Q: The target is a DUF424 domain-containing protein from Archaea: MITMKVTNINGEILLAAADSELVGREFRSGRLHINVKPEFYGEMKVSDETFLSTMNICTIANLVGRHVIDLAIKANFIDPENVINIGDVPHAQMARMPE

The starting binder is a nanobody, numbered sequentially along its chain: QVQLVESGGGLVQAGGSLRLSCAASGNTDNILRMGWYRQTPGSQRELVATIYARNGNYAGNTNYVDSVKGRFTISGDNAKNTVYLQMSSLKPEDTAVYYCNLLRLDDDPGKLGDYWGQGTQVTVSS

Predicted starting complex, target first:
């Protein structure tokens, strides 16, 4: 399952999405740190299709987890070379041009 | 917990150049993007240019409003936590107060952080 939240701010459409099992957890690896808080990533669980549809309209996407990252790579929203790992947890951020 | 300080504004003749700087201090972890905005009296604040973070660095995509494409360049220096706006071929229409804006994920309490600088005046004379 995917948990996500959409926030509109300062002309950005921000999608924060995480694998649902990661929400509420914190990961560190050296200087890298991510806290997967529901305040940012939301509490609404969505289908893969809803996630991918939202990726089409967002201007920024912040993605955490193997499932969301693999979906985004397969749909050509992110370049695999720009994925970082925080421990075993992949993270990527993508930006799109506003329409 | 983030402070933004703009500098580099001033008076310049049309056709001239300026470089604006926006230095971020405080907690700059988990930056989503930095943007430059401008405002004239009686108008809404307008987006000028954005630089998006990729893996915590200012090496992501950039975006520009059409009126400045080819004349303005946004860039970042990760070591200095500073974003620049290089403005070239300046026109009187570019006269405005320029603001920088930072969006980040604030770790405590895990909320979206929206921070603005004080603004710097750019005046382009004909």
């Amino acid at each position: 399952m995917i948990t996500m939240k959409v926030t509109n701010i300062n002309g950005e459409i921000l999608l924060a999405a995480a694998d649902s099992e990661l929400v509420g957890r914190e990961f560190r690896s050296g200087r890298l740190h991510i806290n997967v808080k529901p305040e940012f990533y939301g509490e609404m669980k969505v289908s893969d299709e809803t996630f991918l549809s939202t990726m089409n309209i967002c201007t920024i996407a912040n993605l955490v987890g193997r499932h969301v990252i693999d979906l985004a790579i397969k749909a050509n929203f992110i370049d695999p070379e720009n994925v970082i790992n925080i421990g075993d947890v992949p993270h990527a951020q993508m930006a799109r041009m506003p329409e | 917990q983030v402070q933004l300080v703009e500098s580099g504004g001033g008076l310049v003749q049309a056709g001239g150049s300026l470089r604006l700087s926006c230095a971020a201090s405080g907690n700059t972890d988990n930056i989503l993007r930095m943007g430059w905005y401008r405002q004239t009296p009686g108008s809404q604040r307008e987006l000028v240019a954005t630089i998006y973070a990729r893996n915590g660095n200012y090496a992501g995509n950039t975006n520009y409003v059409d009126s400045v494409k080819g004349r303005f360049t946004i860039s970042g220096d990760n070591a200095k936590n500073t974003v620049y706006l290089q403005m070239s071929s300046l026109k009187p229409e570019d006269t405005a107060v320029y603001y920088c804006n930072l969006l980040r994920l604030d770790d405590d309490p895990g909320k979206l952080g929206d921070y603005w600088g004080q603004g710097t005046q750019v005046t382009v004379s004909s």

Where do they meet?

A: Mostly on target strands carrying Ile9, Glu12, Leu14, Ile60 and Gln93, with Asn10 in a loop and Phe40 on a helix. All three nanobody CDR loops take part, along with some framework. Every structure and outcome here is computed and may not reflect real binding. Each design is compared with the incumbent, the best so far.

Q: Binder Leu112, in CDR3, rests against target Ile9, Leu14 and Phe40. Would Leu112Tyr loosen the grip?

A: Yes, the predicted grip loosens. Tyrosine keeps those neighbours and adds target Thr7, so lost contacts don't explain it. Leucine may simply fit this hydrophobic patch better.

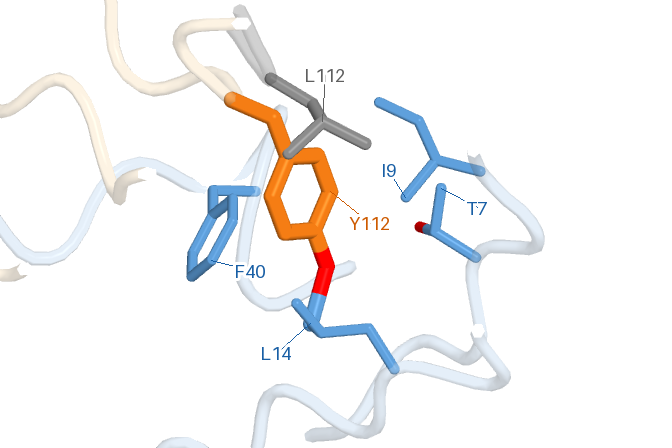
Leu112Tyr beside target Thr7, Ile9, Leu14 and Phe40, with the old side chain gray, the new one orange and target residues blue. Throughout, dashed lines are the polar contacts of just the one model drawn; the text follows the consensus of the predictions, so the two can differ.

Q: Gly110, also in CDR3, grazes target Lys37, Glu39 and Phe40. Is binding impaired by Gly110Ala?

A: Yes, in the model. Alanine brushes only Phe40, and binder Leu32 and Arg33 lose contacts. The loop may need a backbone shape that glycine adopts more easily.

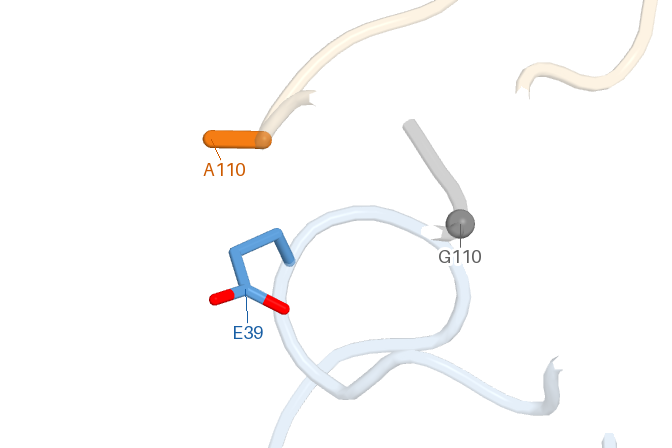
Gly110Ala near target Glu39, with the old binder laid onto the new pose.

Q: In CDR1, Leu32 leans on target Leu14, and its backbone hydrogen-bonds to target Gln93. Is Leu32Ser likely to hurt?

A: Yes, badly: no reliable complex is predicted. Leucine may support the interface or its own loop in a way that small, polar serine cannot.

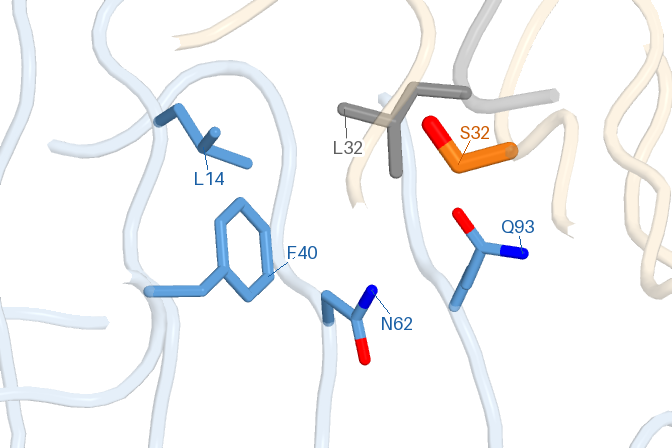
Leu32Ser with target Leu14, Phe40, Asn62 and Gln93.

Q: Arg54 in CDR2 lies against target Asn82, while Pro109 in CDR3 skims target Lys37 and Glu39. How is binding affected by Arg54Leu + Pro109Thr?

A: Very positively, by prediction, and this becomes the incumbent. Leu54 settles against target Ile84, His91 and Ala92, a plausible home for a nonpolar side chain. Thr109 remains peripheral, but the backbones of binder Asp107, Asp108 and Gly110 gain hydrogen bonds to target Asn35, Lys37 and Phe40, respectively. Removing proline may let the loop rearrange, though neither mutation can be credited alone.

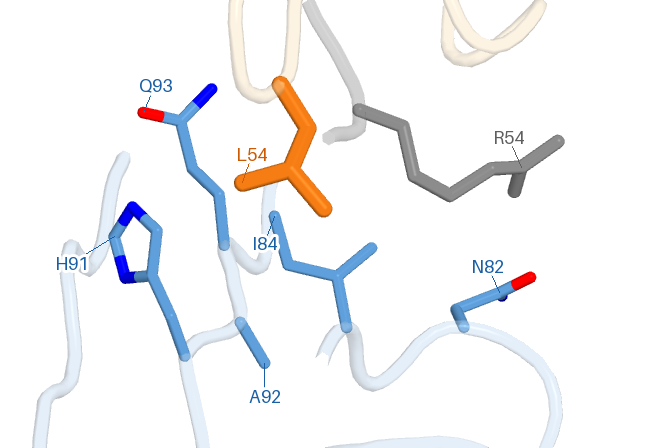
Arg54Leu among target Asn82, Ile84, His91, Ala92 and Gln93.

Q: Binder Thr50 just reaches target Glu12. Asp107 hydrogen-bonds to target His33 and, through its backbone, to Asn35. What would you expect from Thr50Met + Asp107Glu?

A: Expect roughly unchanged binding, so the incumbent stays. Met50 finds no lasting contact, while Glu107 keeps both bonds, suggesting that a longer acid can do the same job.

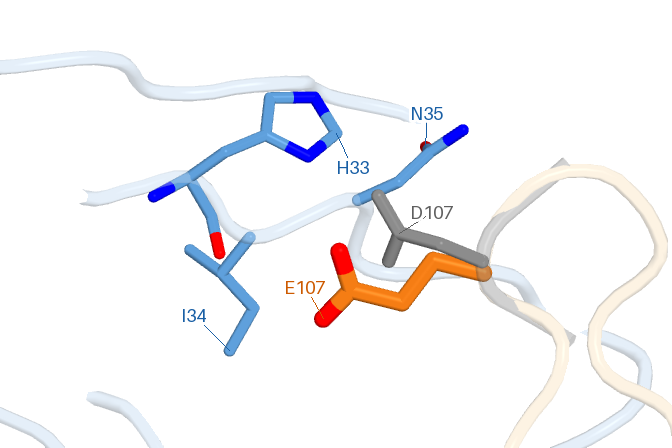
Asp107Glu beside target His33, Ile34 and Asn35.

Q: Arg33 in CDR1 forms a salt bridge with target Glu12. Is Arg33Tyr beneficial, detrimental or neutral?

A: Beneficial in the prediction, and it is carried forward. Tyrosine lies against target Glu12 and Ile60 and hydrogen-bonds to Asn10, while binder Asn61 bonds to the backbone of target Ala95. A ring with a polar tip apparently suits this mixed surface better than an exposed charge pair.

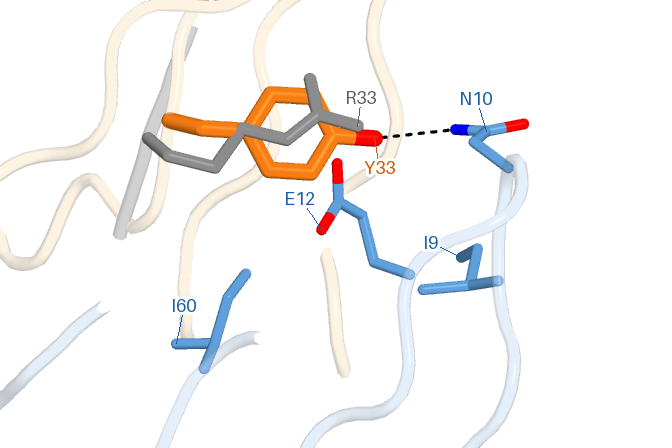
Arg33Tyr with target Ile9, Asn10, Glu12 and Ile60.

Q: Binder Asn30 has no stable target contact, and Asp107 still bonds to target His33 and Asn35. Would Asn30Gly + Asp107Thr loosen the grip?

A: Yes, the modelled grip loosens. Thr107 keeps the backbone bond to Asn35 but loses His33, which both acids reach. That may be the cost, although Gly30, still out of contact, could also make CDR1 floppier.

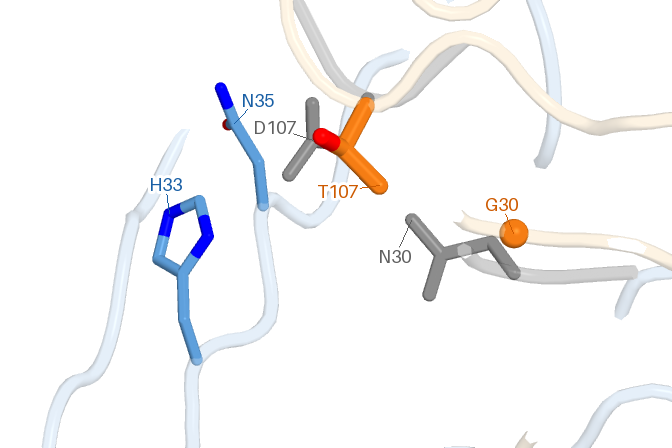
Asn30Gly + Asp107Thr, with target His33 and Asn35.

Q: Binder Leu32 now only brushes target Leu14, Asn62 and Gln93, and Thr50 grazes target Glu12. Is binding impaired by Leu32Phe + Thr50Pro?

A: Yes, severely, by prediction. Phe32 meets target Leu14 and Phe40, and Pro50 meets target Ala95 and Met97, but the nanobody shifts. Binder Tyr33 and Tyr37 both lose their bonds to target Asn10. Either the bulkier ring or a proline distorting its strand could be responsible.

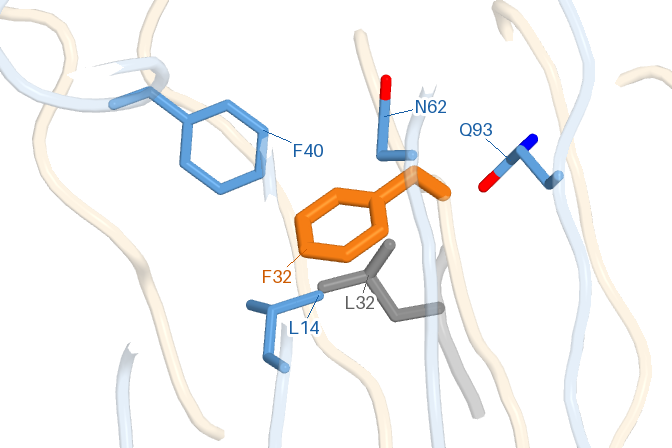
Leu32Phe with target Leu14, Phe40, Asn62 and Gln93.

Q: Binder Asp29 makes no steady contact. Tyr52, in CDR2, hydrogen-bonds to target Glu12 and rests on it, Ile60 and Ala95. Is Asp29Tyr + Tyr52Phe likely to hurt?

A: Yes, a large loss is predicted. Tyr29 engages target His33, and the pose moves. Phe52 leaves Glu12 and sits against target Ile60 and Gln93 through Ala95, while binder Asn61 loses its bond. The missing hydroxyl isn't necessarily to blame, since Tyr29 may pull the binder out of place.

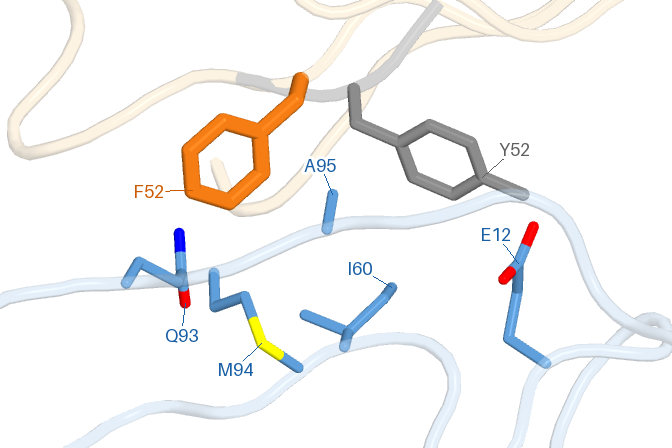
Tyr52Phe with target Glu12, Ile60, Gln93, Met94 and Ala95.

Q: Binder Thr109 makes only glancing contact with target Lys37 and Glu39. How is binding affected by Thr109Lys?

A: Very negatively: the model finds no dependable pose. Repulsion from Lys37 is conceivable, but such light contacts don't explain so large a loss.

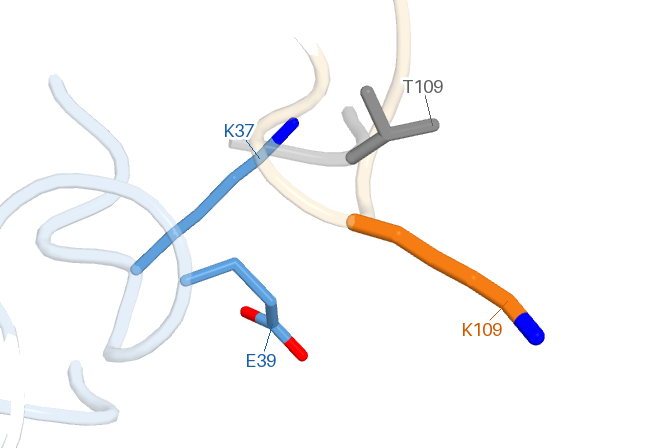
Thr109Lys near target Lys37 and Glu39.

Q: Binder Gly110 now shares a backbone-to-backbone hydrogen bond with target Phe40. What would you expect from Gly110Ala in this setting?

A: Expect much weaker binding. Alanine touches target Lys37, but the Phe40 bond disappears, as does the backbone bond from binder Asp107 to target Asn35. The repositioned loop seems even more dependent on glycine.

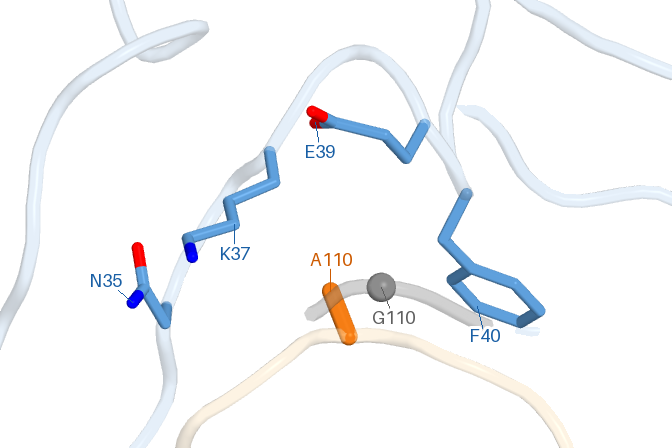
Gly110Ala with target Asn35, Lys37, Glu39 and Phe40.

Q: Binder Leu32 remains lightly engaged, while Asp114 in CDR3 lies against target Ile9 and hydrogen-bonds to Asn10. Is Leu32Lys + Asp114Leu beneficial, detrimental or neutral?

A: Strongly detrimental by prediction, with no convincing complex. Leu114 cannot make that side-chain bond, and Lys32 puts a charge near hydrophobic target Leu14. Either might suffice.

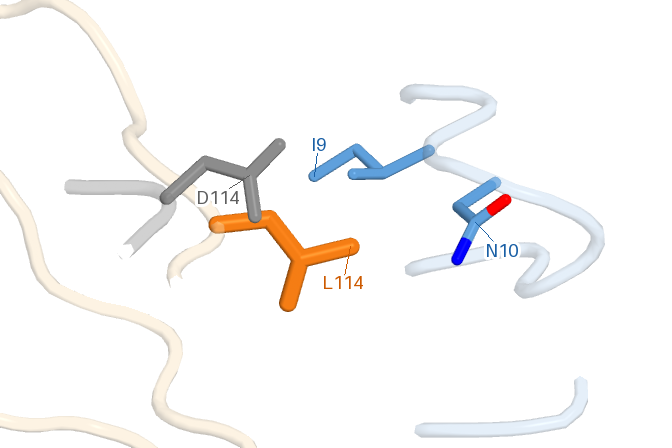
Asp114Leu beside target Ile9 and Asn10.

Q: Binder Gly110 still has its backbone bond to target Phe40. Would Gly110Tyr loosen the grip?

A: Yes, the computed grip loosens. Tyrosine contacts target Asn35, Lys37, Phe40 and Tyr41, and bonds to the Asn35 backbone. However, the Phe40 bond goes, and binder Asp107 lets go of target His33 and Asn35. Tyrosine costs less than alanine here, so backbone shape probably matters more than bulk, with the new contacts partly compensating.

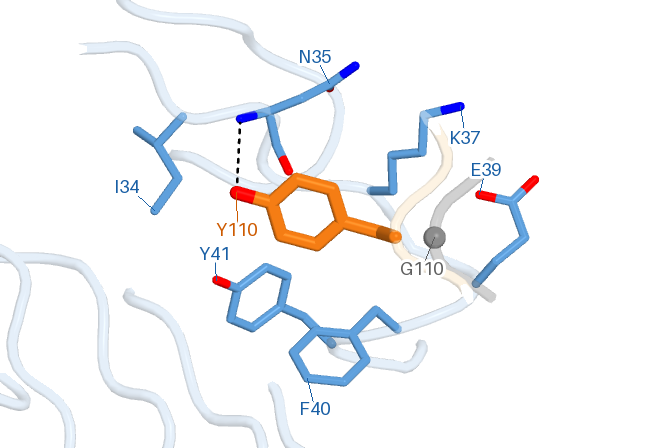
Gly110Tyr among target Asn35, Lys37, Phe40 and Tyr41.

Q: Asn55 in CDR2 hydrogen-bonds to the backbone of target Asn82 and touches Ile84. Is binding impaired by Asn55Tyr?

A: No, predicted binding is enhanced, giving a new incumbent. Tyrosine keeps a bond to the Asn82 backbone, adds bonds to target Gln93, and spreads across target Asn82, Ile84, Ala92 and Gln93. It probably gains by covering more surface while preserving the polar link.

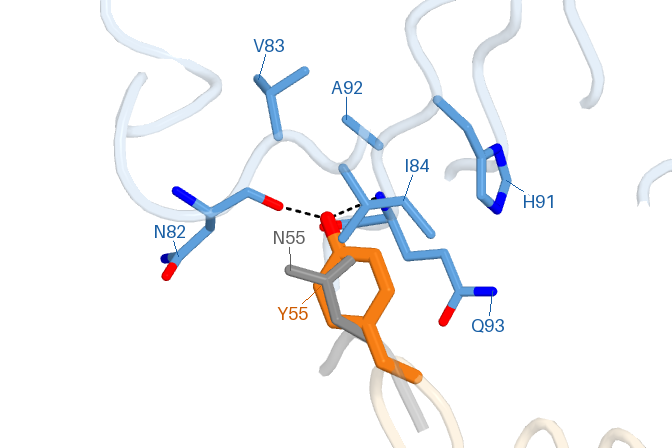
Asn55Tyr against target Asn82, Ile84, Ala92 and Gln93.

Q: Binder Tyr52 still bonds to target Glu12 and rests on Ile60 and Ala95. Is Tyr52Val likely to hurt?

A: No, the predicted interaction stays about the same, and the incumbent stands. Valine keeps Ile60 and Ala95 as the pose shifts. Binder Tyr33 loses its bond to target Asn10, but the backbones of binder Leu32 and Ala53 gain bonds to target Gln93. The Glu12 bond therefore looks dispensable.

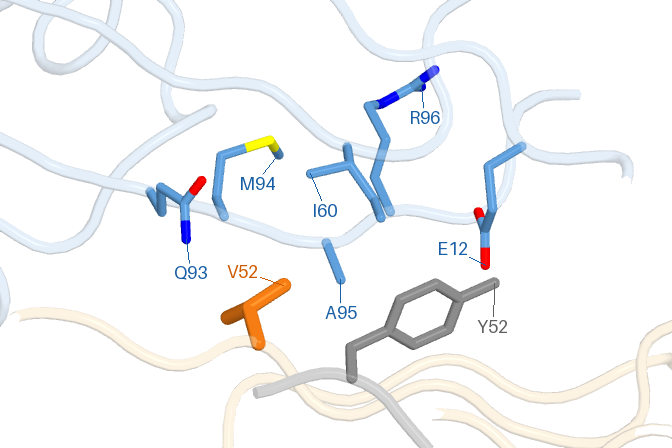
Tyr52Val with target Glu12, Ile60, Gln93 and Ala95.

Q: Binder Tyr52 has those same contacts, and Leu112 sits against target Thr7, Leu14 and Phe40. How is binding affected by Tyr52Asp + Leu112Tyr?

A: Very negatively, with no trustworthy pose predicted. Aspartate would place a negative charge near target Glu12 and nonpolar Ile60. Leu112Tyr is already unfavorable alone in the starting binder, so both may contribute.

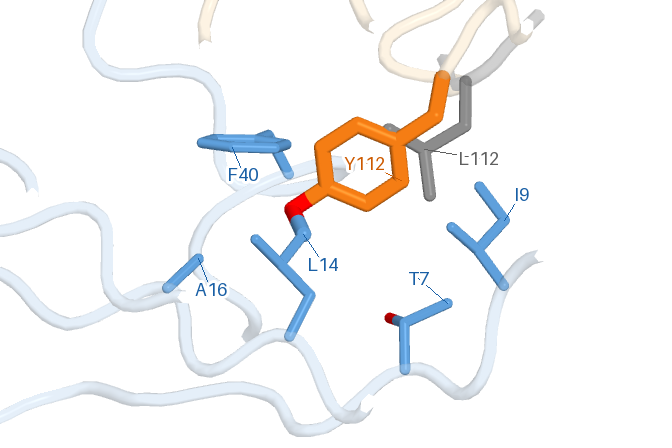
Leu112Tyr with target Thr7, Ile9, Leu14, Ala16 and Phe40.

Q: Which design is best overall?

A: The one carrying Arg33Tyr + Arg54Leu + Asn55Tyr + Pro109Thr. It is predicted to bind far better than the start, with a confidently modelled interface.

Its sequence is: QVQLVESGGGLVQAGGSLRLSCAASGNTDNILYMGWYRQTPGSQRELVATIYALYGNYAGNTNYVDSVKGRFTISGDNAKNTVYLQMSSLKPEDTAVYYCNLLRLDDDTGKLGDYWGQGTQVTVSS

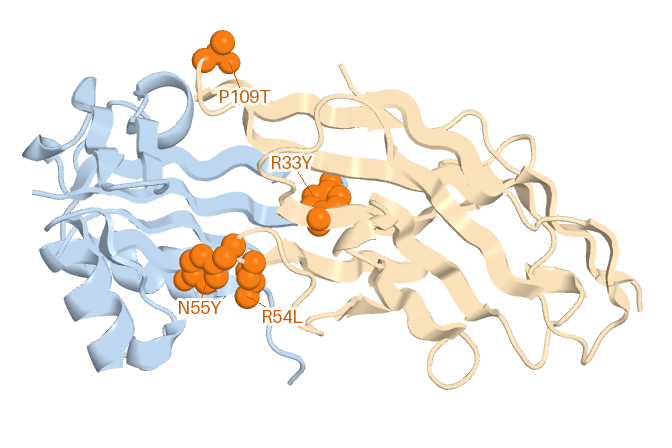
The whole final complex, with the target pale blue, the binder pale orange and side chains that differ from the start as orange spheres.

Q: What does this target want from a binder?

A: The predictions favor tyrosines at binder positions 33 and 55, where they combine packing with hydrogen bonds. Position 52 takes tyrosine or valine against target Ile60 and Ala95. Leucine at 54, now against target Gln93 and Met94, is favored together with threonine at 109.

Binder leucines 103, 105 and 112 cover the hydrophobic patch of target Ile9, Leu14 and Phe40. Binder Tyr33, Tyr37, Asn101 and Asp114 supply polar partners for target Asn10, and binder Asn61 bonds to the target's Ala95 backbone. An acid at binder 107 reaches target His33, while glycine at 110 appears to preserve the backbone bonds of CDR3.

The predictions argue against replacing binder Leu32 or Gly110, and against lysine at 109 or tyrosine at 112. Extra contacts tend not to pay when they displace the hydrogen bonds already there.